# Fitting a minibinder to a methionine patch with a charged rim

How do we grip a patch of greasy, flexible methionines when charges of both signs surround it? That is the problem posed by our target, an alphaproteobacterial protein annotated as "RNA signal recognition particle 4.5S RNA". Every structure and effect on binding here comes from computational prediction, not laboratory measurement.

The target: MSYIDGFLLAVPNGNKEKYIESSKAFATYVKTHGALSVHEYWGDDVPDGKLTSFPMAVKLEPGETVVFSWIEWPDKATRDAGNKKMMEDPEMANMEMPFDGKRMMYGGFAKLIED

Our starting binder, 76 residues long: GPPTPEDLAFARRFARRLKRAVRDYREAAAALEADPGSPDLARRFRRAEGNLYMQIPFYHMIKRMLPGVDLEELLR

Predicted starting complex, target first:
Amino acid sequence: MSYIDGFLLAVPNGNKEKYIESSKAFATYVKTHGALSVHEYWGDDVPDGKLTSFPMAVKLEPGETVVFSWIEWPDKATRDAGNKKMMEDPEMANMEMPFDGKRMMYGGFAKLIED
Amino acid sequence: GPPTPEDLAFARRFARRLKRAVRDYREAAAALEADPGSPDLARRFRRAEGNLYMQIPFYHMIKRMLPGVDLEELLR
């Protein structure tokens, strides 16, 4: 059953092109470990919220945009095995993060429906 | 259940890599502080910082995958 790693990021607007470049390299890389796809979306119409919001969740600062991102895996076992290999791969040290990694939100999600 | 020898070996390898990432981050920060105008040192610092914070999702994933492993102890 399909499984995703989901992310919310605060990306400085000036780093948008670097982020796209890094995302393409990362997408190629994770597919070598069994990921089906990588999806990256730049915040466009994202409410500020009152109780909570995407901007609040990542502590968005002026001049930054929320990015909503996920890696799709064929199942959780493939995702766990792929991540385990990536944890040990020296190539991970060469990947750039043109955003503040401390504010990154992340987690694993099981598919509920496909419609 | 108790961790297998393979689980412990994996967790120990990760702990060593995380400790190295912390050391590399600290060294890059110190080098940049000593020569703050250097574009090369700024790039080195950003790479070391990114590498360190990339490990944080993995750290939390290991704690959930291997709850019997005391990862904090291995990182001391």
């Amino acid at each position: 059953m399909s499984y995703i790693d989901g992310f919310l990021l605060a990306v400085p607007n000036g780093n948008k092109e670097k982020y796209i470049e890094s995302s393409k390299a990362f997408a190629t890389y994770v597919k070598t470990h069994g990921a089906l796809s990588v999806h990256e979306y730049w915040g466009d119409d994202v409410p500020d919220g009152k109780l909570t919001s995407f901007p609040m969740a990542v502590k968005l600062e002026p001049g930054e945009t929320v990015v909503f991102s996920w890696i799709e895996w064929p199942d959780k076992a493939t995702r766990d095995a792929g991540n385990k290999k990536m944890m040990e791969d020296p190539e991970m040290a060469n990947m750039e993060m043109p955003f503040d990694g401390k504010r990154m939100m992340y987690g694993g999600f099981a598919k509920l429906i496909e419609d | 259940g108790p961790p297998t020898p393979e689980d412990l070996a994996f967790a120990r390898r990760f702990a060593r890599r995380l400790k190295r990432a912390v050391r590399d981050y600290r060294e890059a920060a110190a080098a940049l502080e000593a020569d703050p105008g250097s574009p090369d040192l700024a790039r080195r610092f950003r790479r070391a910082e990114g590498n360190l914070y990339m490990q944080i999702p993995f750290y939390h994933m290991i704690k959930r995958m291997l709850p019997g492993v005391d990862l904090e102890e291995l990182l001391r």

The binder's first helix brings Phe10, Arg13 and Arg17 to the region around target Met87 and Glu88. Its second lays Met54, Phe58, Met61 and Ile62 across the methionines. Each mutation is made in the best binder so far, our working design, and judged against it.

## Mutant 1

Computed for leucine in place of Tyr53: weaker binding to the target. The tyrosine, on the second helix, rests against target Gly101 and Lys102. With leucine, the binder has no reliable placement, so perhaps a purely aliphatic group suits this polar spot poorly. We keep tyrosine.

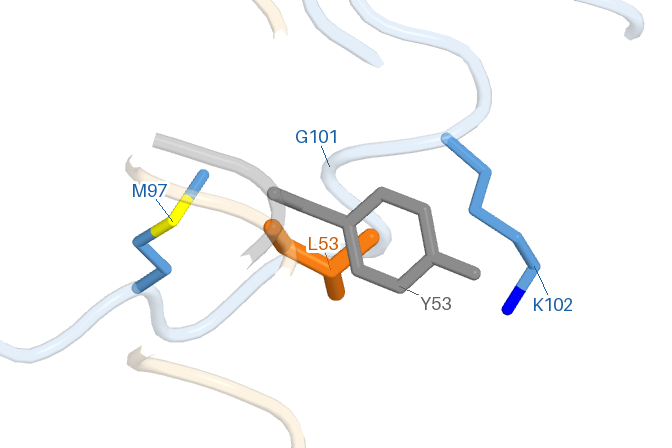
Leucine (orange) in place of Tyr53 (gray), with target Met97, Gly101 and Lys102 in blue. Throughout, dashed lines are the polar contacts of just the one model drawn; some don't hold up in repeat predictions, and the text doesn't count them.

## Mutant 2

What aspartate in place of Tyr53 does to predicted binding is improve it. Aspartate still touches target Gly101 and Lys102, and adds a salt bridge to the lysine. That attraction apparently outweighs repulsion from the target's nearby Asp100. This becomes our working design.

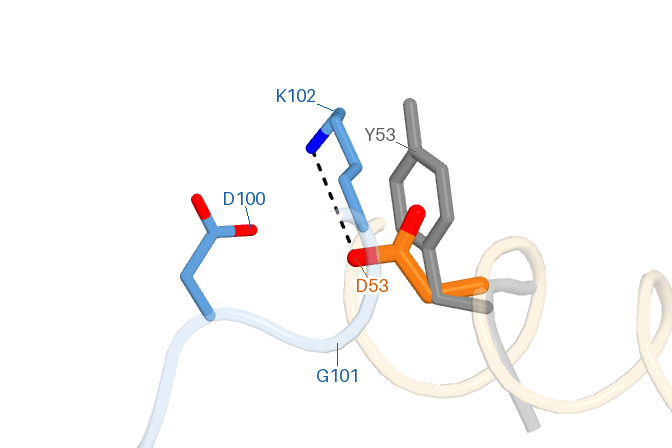
Aspartate in place of Tyr53, with target Asp100, Gly101 and Lys102.

## Mutant 3

Here we examine threonine in place of Asp53. Predicted binding is greatly diminished, and the complex becomes uncertain. Threonine is small and polar, but it cannot form a salt bridge with target Lys102, which suggests that the charge matters. Aspartate stays.

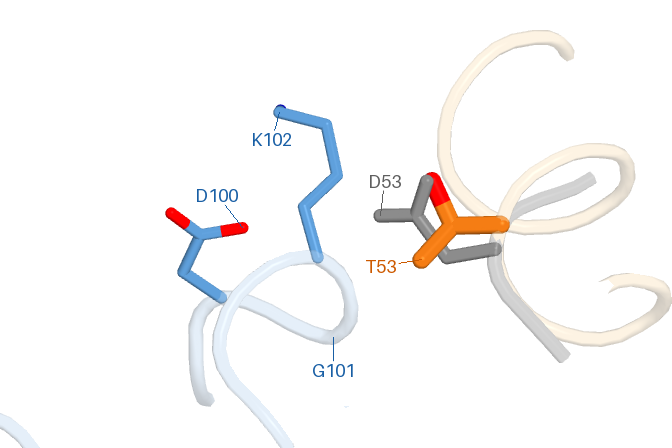
Threonine in place of Asp53, beside target Asp100, Gly101 and Lys102.

## Mutant 4

For aspartate in place of Arg13, the computation gives much weaker binding. This first-helix arginine pairs with target Glu88, and the mutant finds no dependable position. Reversing the charge presumably turns attraction into repulsion, so we retain arginine.

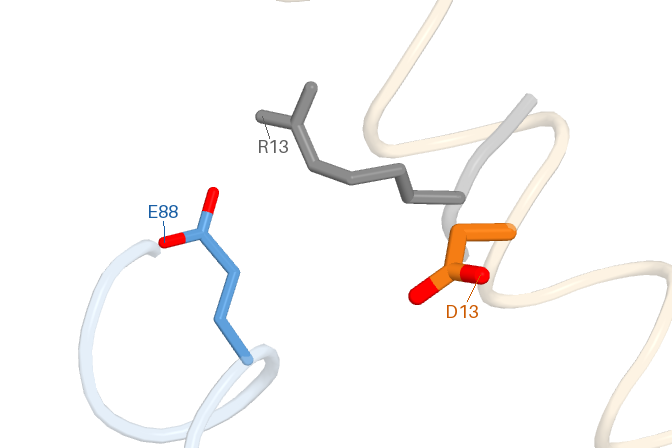
Aspartate in place of Arg13, with target Glu88.

## Mutant 5

Together, lysine in place of Arg47 and serine in place of Met54 sharply reduce predicted binding. On the second helix, Arg47 only grazes target Ala93, Asn94 and Glu96, whereas Met54 lies against target Met92 and Met97. Lost hydrophobic packing is the natural suspect, but with two mutations and no trustworthy structure, we cannot assign blame. We keep neither.

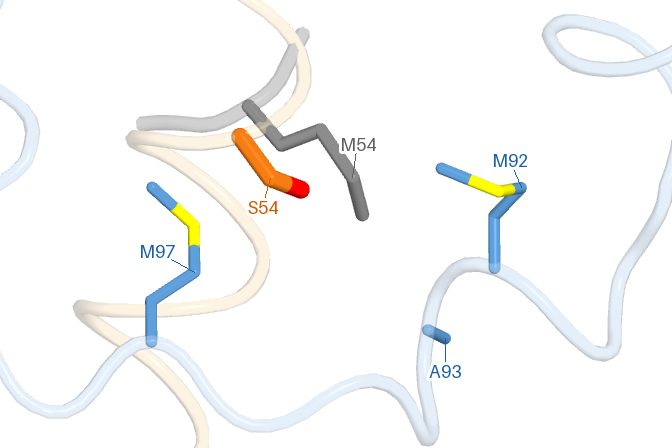
Serine in place of Met54, with target Met92, Ala93 and Met97.

## Mutant 6

Now consider arginine in place of Pro57 with leucine in place of Phe58. Modelled binding falls steeply. Pro57 meets target Tyr106, and Phe58 sits among target Met86, Met87 and Met92. The mutant's docking is uncertain; either a bulky new charge or a smaller hydrophobic group could be responsible. Both are dropped.

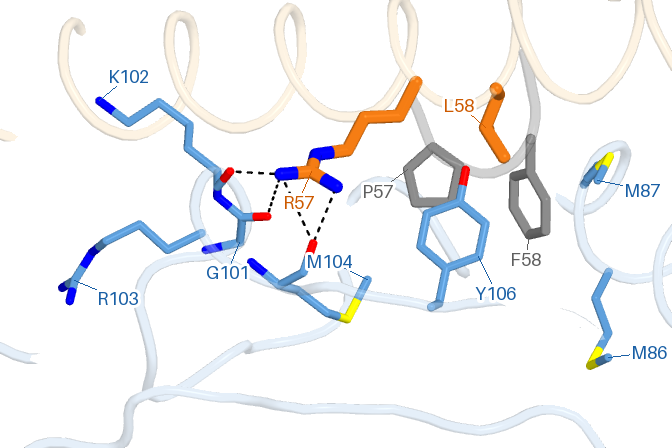
Arginine in place of Pro57 and leucine in place of Phe58, with target residues including Met86, Met87, Met104 and Tyr106.

## Mutant 7

Computed for glutamine in place of Asn51 and methionine in place of Phe58: far weaker binding. Asn51 normally leans on target Ala93, but now no clear arrangement emerges. The target's methionines may prefer a rigid ring to another flexible chain, although this pair doesn't isolate that effect. Our working design stands.

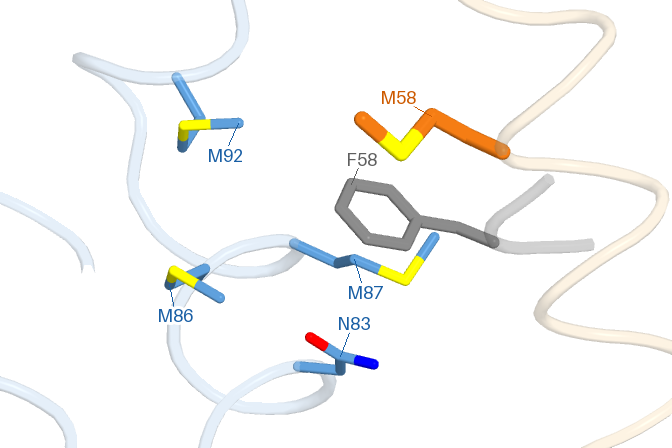
Methionine in place of Phe58, with target Asn83, Met86, Met87 and Met92.

## Mutant 8

What leucine in place of Arg13 and tryptophan in place of Asp53 do to predicted binding is reduce it severely. They remove the charges that pair with target Glu88 and Lys102, plausibly explaining why the binder can no longer be placed with confidence. We discard the pair.

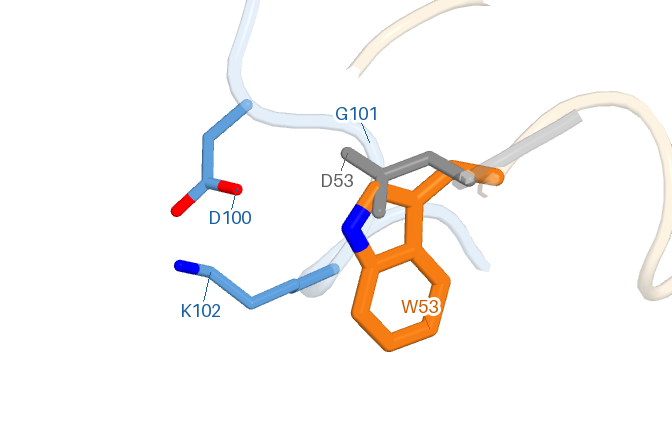
Tryptophan in place of Asp53, with target Asp100, Gly101 and Lys102.

## Mutant 9

Here we examine tryptophan in place of Phe58. Predicted binding is greatly enhanced. Tryptophan preserves the packing against target Met86, Met87 and Met92, and adds a hydrogen bond to target Asn83. A broad ring carrying an NH donor seems well suited to a greasy site with a polar edge.

Elsewhere, binder Arg17 gains a salt bridge to target Glu88, while binder Asp53 loses its packing against target Lys102. We carry tryptophan forward.

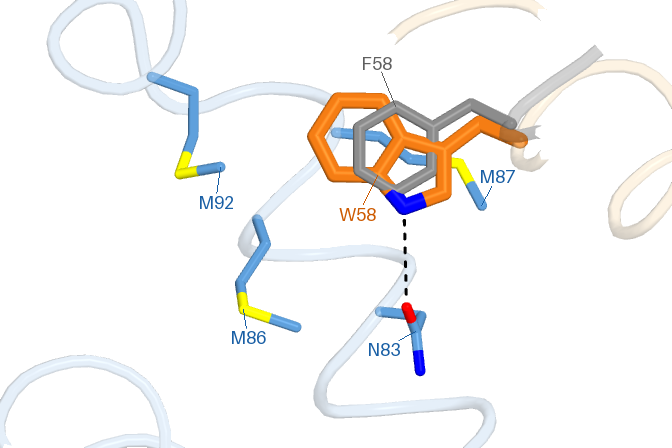
Tryptophan in place of Phe58, with target Asn83, Met86, Met87 and Met92.

## Mutant 10

For arginine in place of Gln55 with alanine in place of Pro57, the prediction is tighter binding. Glutamine has no consistent partner, whereas the longer arginine hydrogen-bonds to the backbone of target Met87. Alanine maintains proline's contact with target Tyr106.

The neighbours adjust too. Target Met87 gains binder Phe14 but loses its contacts with binder Arg17 and Met61, and binder Arg13 settles against target Glu88. We cannot divide the credit, and both mutations join the working design.

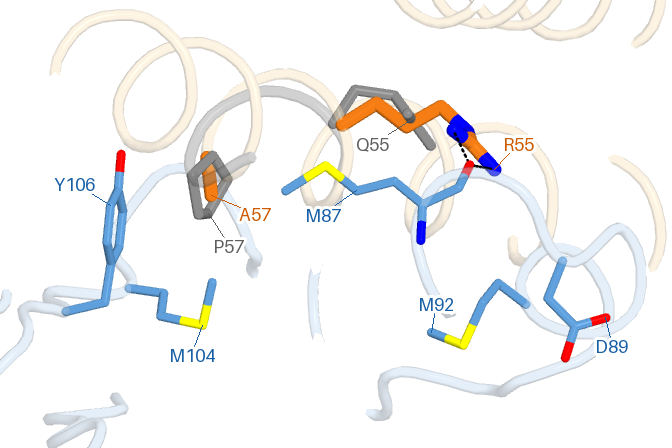
Arginine in place of Gln55 and alanine in place of Pro57, with target residues including Met87, Met92 and Tyr106.

## Mutant 11

Relative to that design, glutamate in place of Met61 reduces predicted binding drastically. Methionine lies along target Arg79 and Asn83. Glutamate forms a salt bridge with that arginine and touches target Met87, which sounds attractive. But despite some other new contacts, binder Trp58 loses its hydrogen bond, and binder Phe14 and Met65 lose packing. Those losses, and the cost of stripping water from a carboxylate, may outweigh the bridge. Methionine stays.

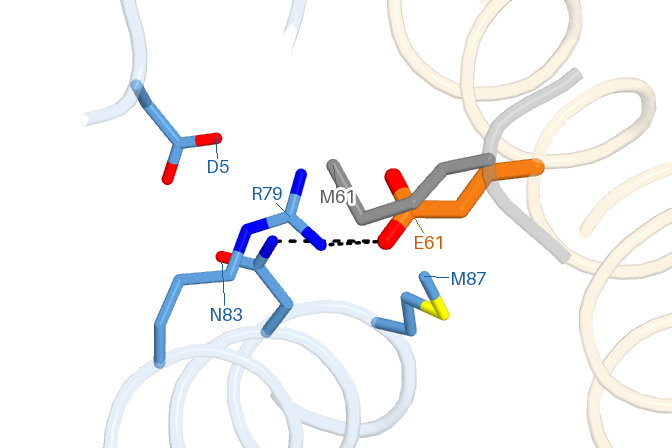
Glutamate in place of Met61, with target Asp5, Arg79, Asn83 and Met87.

## Mutant 12

Now take isoleucine in place of Met54. Modelled binding is essentially unaffected. The side chain trades target Met92 for target Met97, apparently an even exchange of hydrophobic contacts. We stay with methionine.

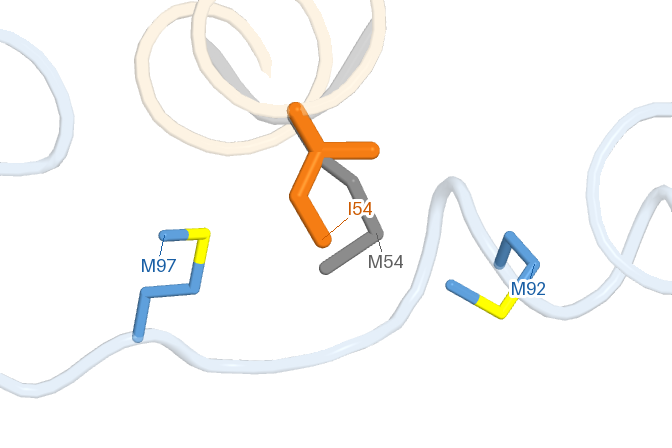
Isoleucine in place of Met54, with target Met92 and Met97.

## Mutant 13

Computed for lysine in place of Asp53: much weaker binding. Lysine rests against target Asp100 and Gly101 without making a salt bridge. Meanwhile, target Lys102 loses its bridges to both binder position 53 and binder Glu49. Of the target's two charges here, the positive one appears to be the one worth matching. We keep aspartate.

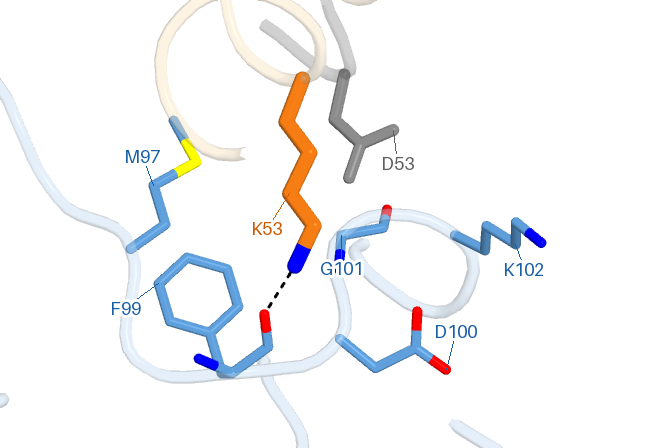
Lysine in place of Asp53, with target residues including Asp100, Gly101 and Lys102.

## Mutant 14

What valine in place of Ile62 and aspartate in place of Glu72 do to predicted binding is improve it. Valine touches target Met87 just as isoleucine does, and position 72, on the third helix, has no lasting target contact either way. Binder Asp53 gains a hydrogen bond to the backbone of target Gly101, but the mutated residues' own contacts don't explain the improvement. Both mutations go forward.

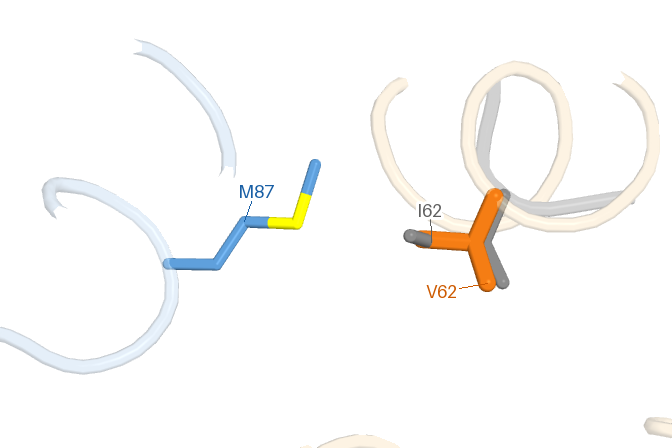
Valine in place of Ile62, with target Met87.

## Mutant 15

Here we examine glutamine in place of Phe10 with histidine in place of Arg55. Predicted binding is greatly diminished, leaving no well-defined complex. Phe10 covers target Lys84, Met87 and Glu88, while Arg55 reaches that methionine's backbone. Glutamine lacks the ring and histidine lacks the reach, so either could contribute. Neither is kept.

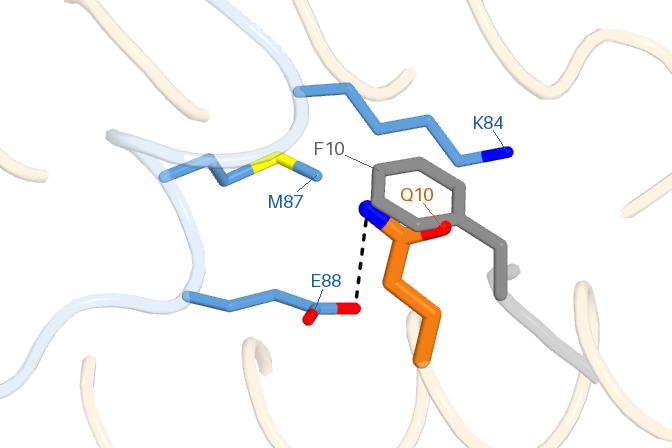
Glutamine in place of Phe10, with target Lys84, Met87 and Glu88.

## Mutant 16

For tyrosine in place of Phe10 and glutamine in place of Arg43, the computation gives far weaker binding. Yet both add hydrogen bonds: tyrosine to the backbone of target Lys84, and glutamine to target Glu96, which Arg43 only brushes.

However, position 10 gives up target Met87, now met by binder Met61 and Met65, and binder Arg13 loses packing against target Glu88. The hydroxyl may pull the ring out of place, though its effect isn't isolated. We set both aside.

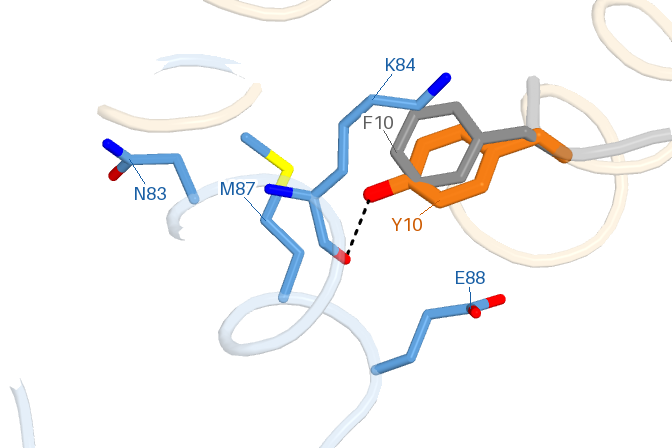
Tyrosine in place of Phe10, with target Asn83, Lys84, Met87 and Glu88.

## Mutant 17

Together, aspartate in place of Ile56 and isoleucine in place of Ala57 reduce predicted binding. Position 56 only skims target Tyr106 in either form. Ile57 keeps alanine's contact with that tyrosine, adds a backbone hydrogen bond to it, and reaches target Met104. But binder Asp53 loses its hydrogen bond to target Gly101. Perhaps the added bulk or charge shifts this part of the helix. Our working design stands.

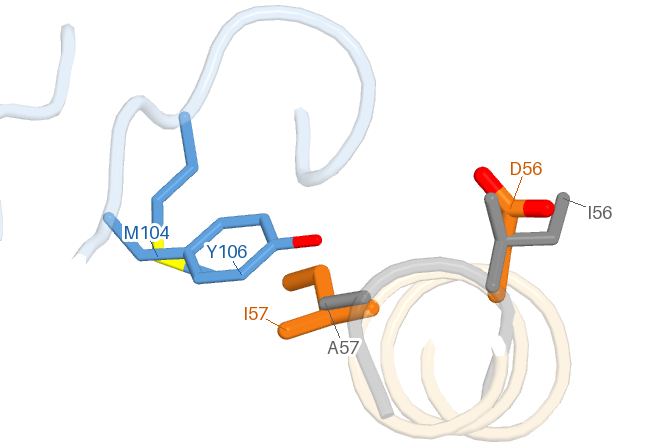
Aspartate in place of Ile56 and isoleucine in place of Ala57, with target Met104 and Tyr106.

## Mutant 18

Now consider methionine in place of Phe14 with leucine in place of Asn51. Modelled binding is diminished. Both keep their target partners, Met87 and Ala93 respectively, and binder Met14 also touches target Glu88. Binder Arg47, Met61 and Met65 gain contacts as well. However, binder Trp58 loses its hydrogen bond to target Asn83, as in mutant 11, hinting that this bond is valuable. We adopt neither mutation.

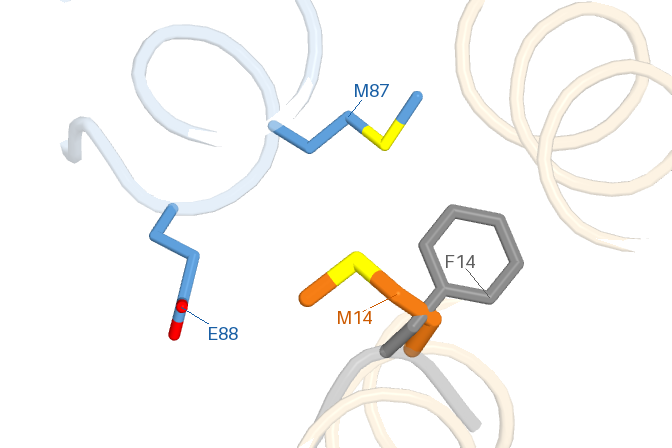
Methionine in place of Phe14, with target Met87 and Glu88.

## Mutant 19

Computed for glutamate in place of Arg46: essentially unaltered binding. Neither side chain engages the target consistently from this second-helix position, which probably explains why a charge reversal is tolerated. We leave arginine there.

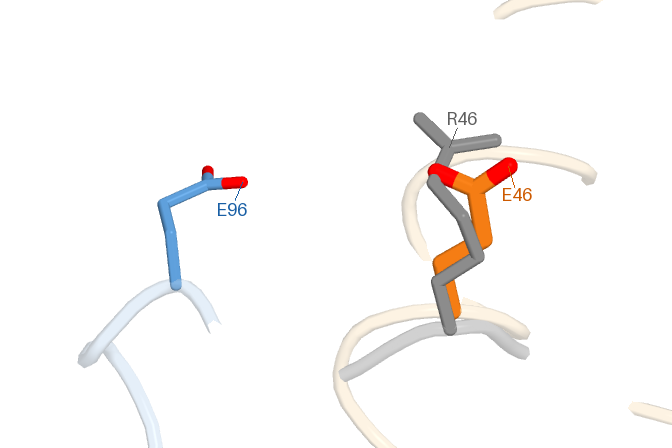
Glutamate in place of Arg46, with target Glu96.

## What this target wants

The best design overall is mutant 14, predicted to bind far better than our starting point, with a confidently modelled interface. It carries Asp53, Arg55, Ala57, Trp58, Val62 and Asp72.

Its sequence: GPPTPEDLAFARRFARRLKRAVRDYREAAAALEADPGSPDLARRFRRAEGNLDMRIAWYHMVKRMLPGVDLDELLR

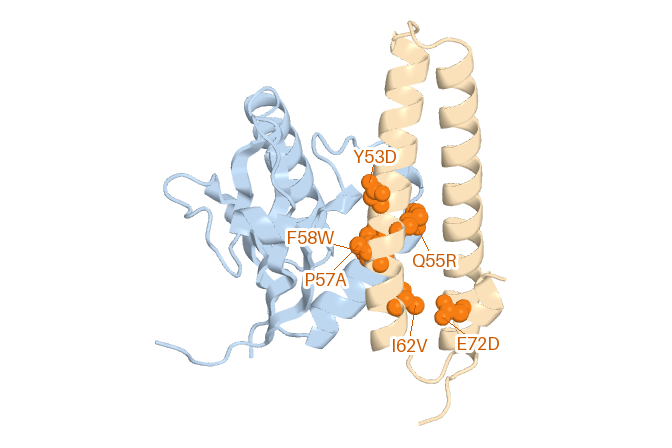
The whole complex, with the target pale blue, the binder pale orange, and side chains that differ from the start as orange spheres.

At the centre, the predictions favor hydrophobic cover for the target's methionines. The clearest case is binder Trp58, which packs among them while hydrogen-bonding to target Asn83. Around it, the favored binder has phenylalanines at 10 and 14, methionine or isoleucine at 54, and methionine at 61. Arginine at 55, alanine at 57 and valine at 62 also fit, although each is supported only as part of a pair.

At the rim, the predictions favor complementary charges: binder Arg13 and Arg17 facing target Glu88, binder Arg47 facing target Glu96, and binder Asp53 and Glu49 facing target Lys102.

They argue against reversing the charge at 13 or 53, putting glutamate at 61 and, more tentatively, giving up the rings at 10, 14 and 58. They also caution against adding a hydrogen bond or salt bridge at the expense of the contacts already arranged around target Asn83 and Met87.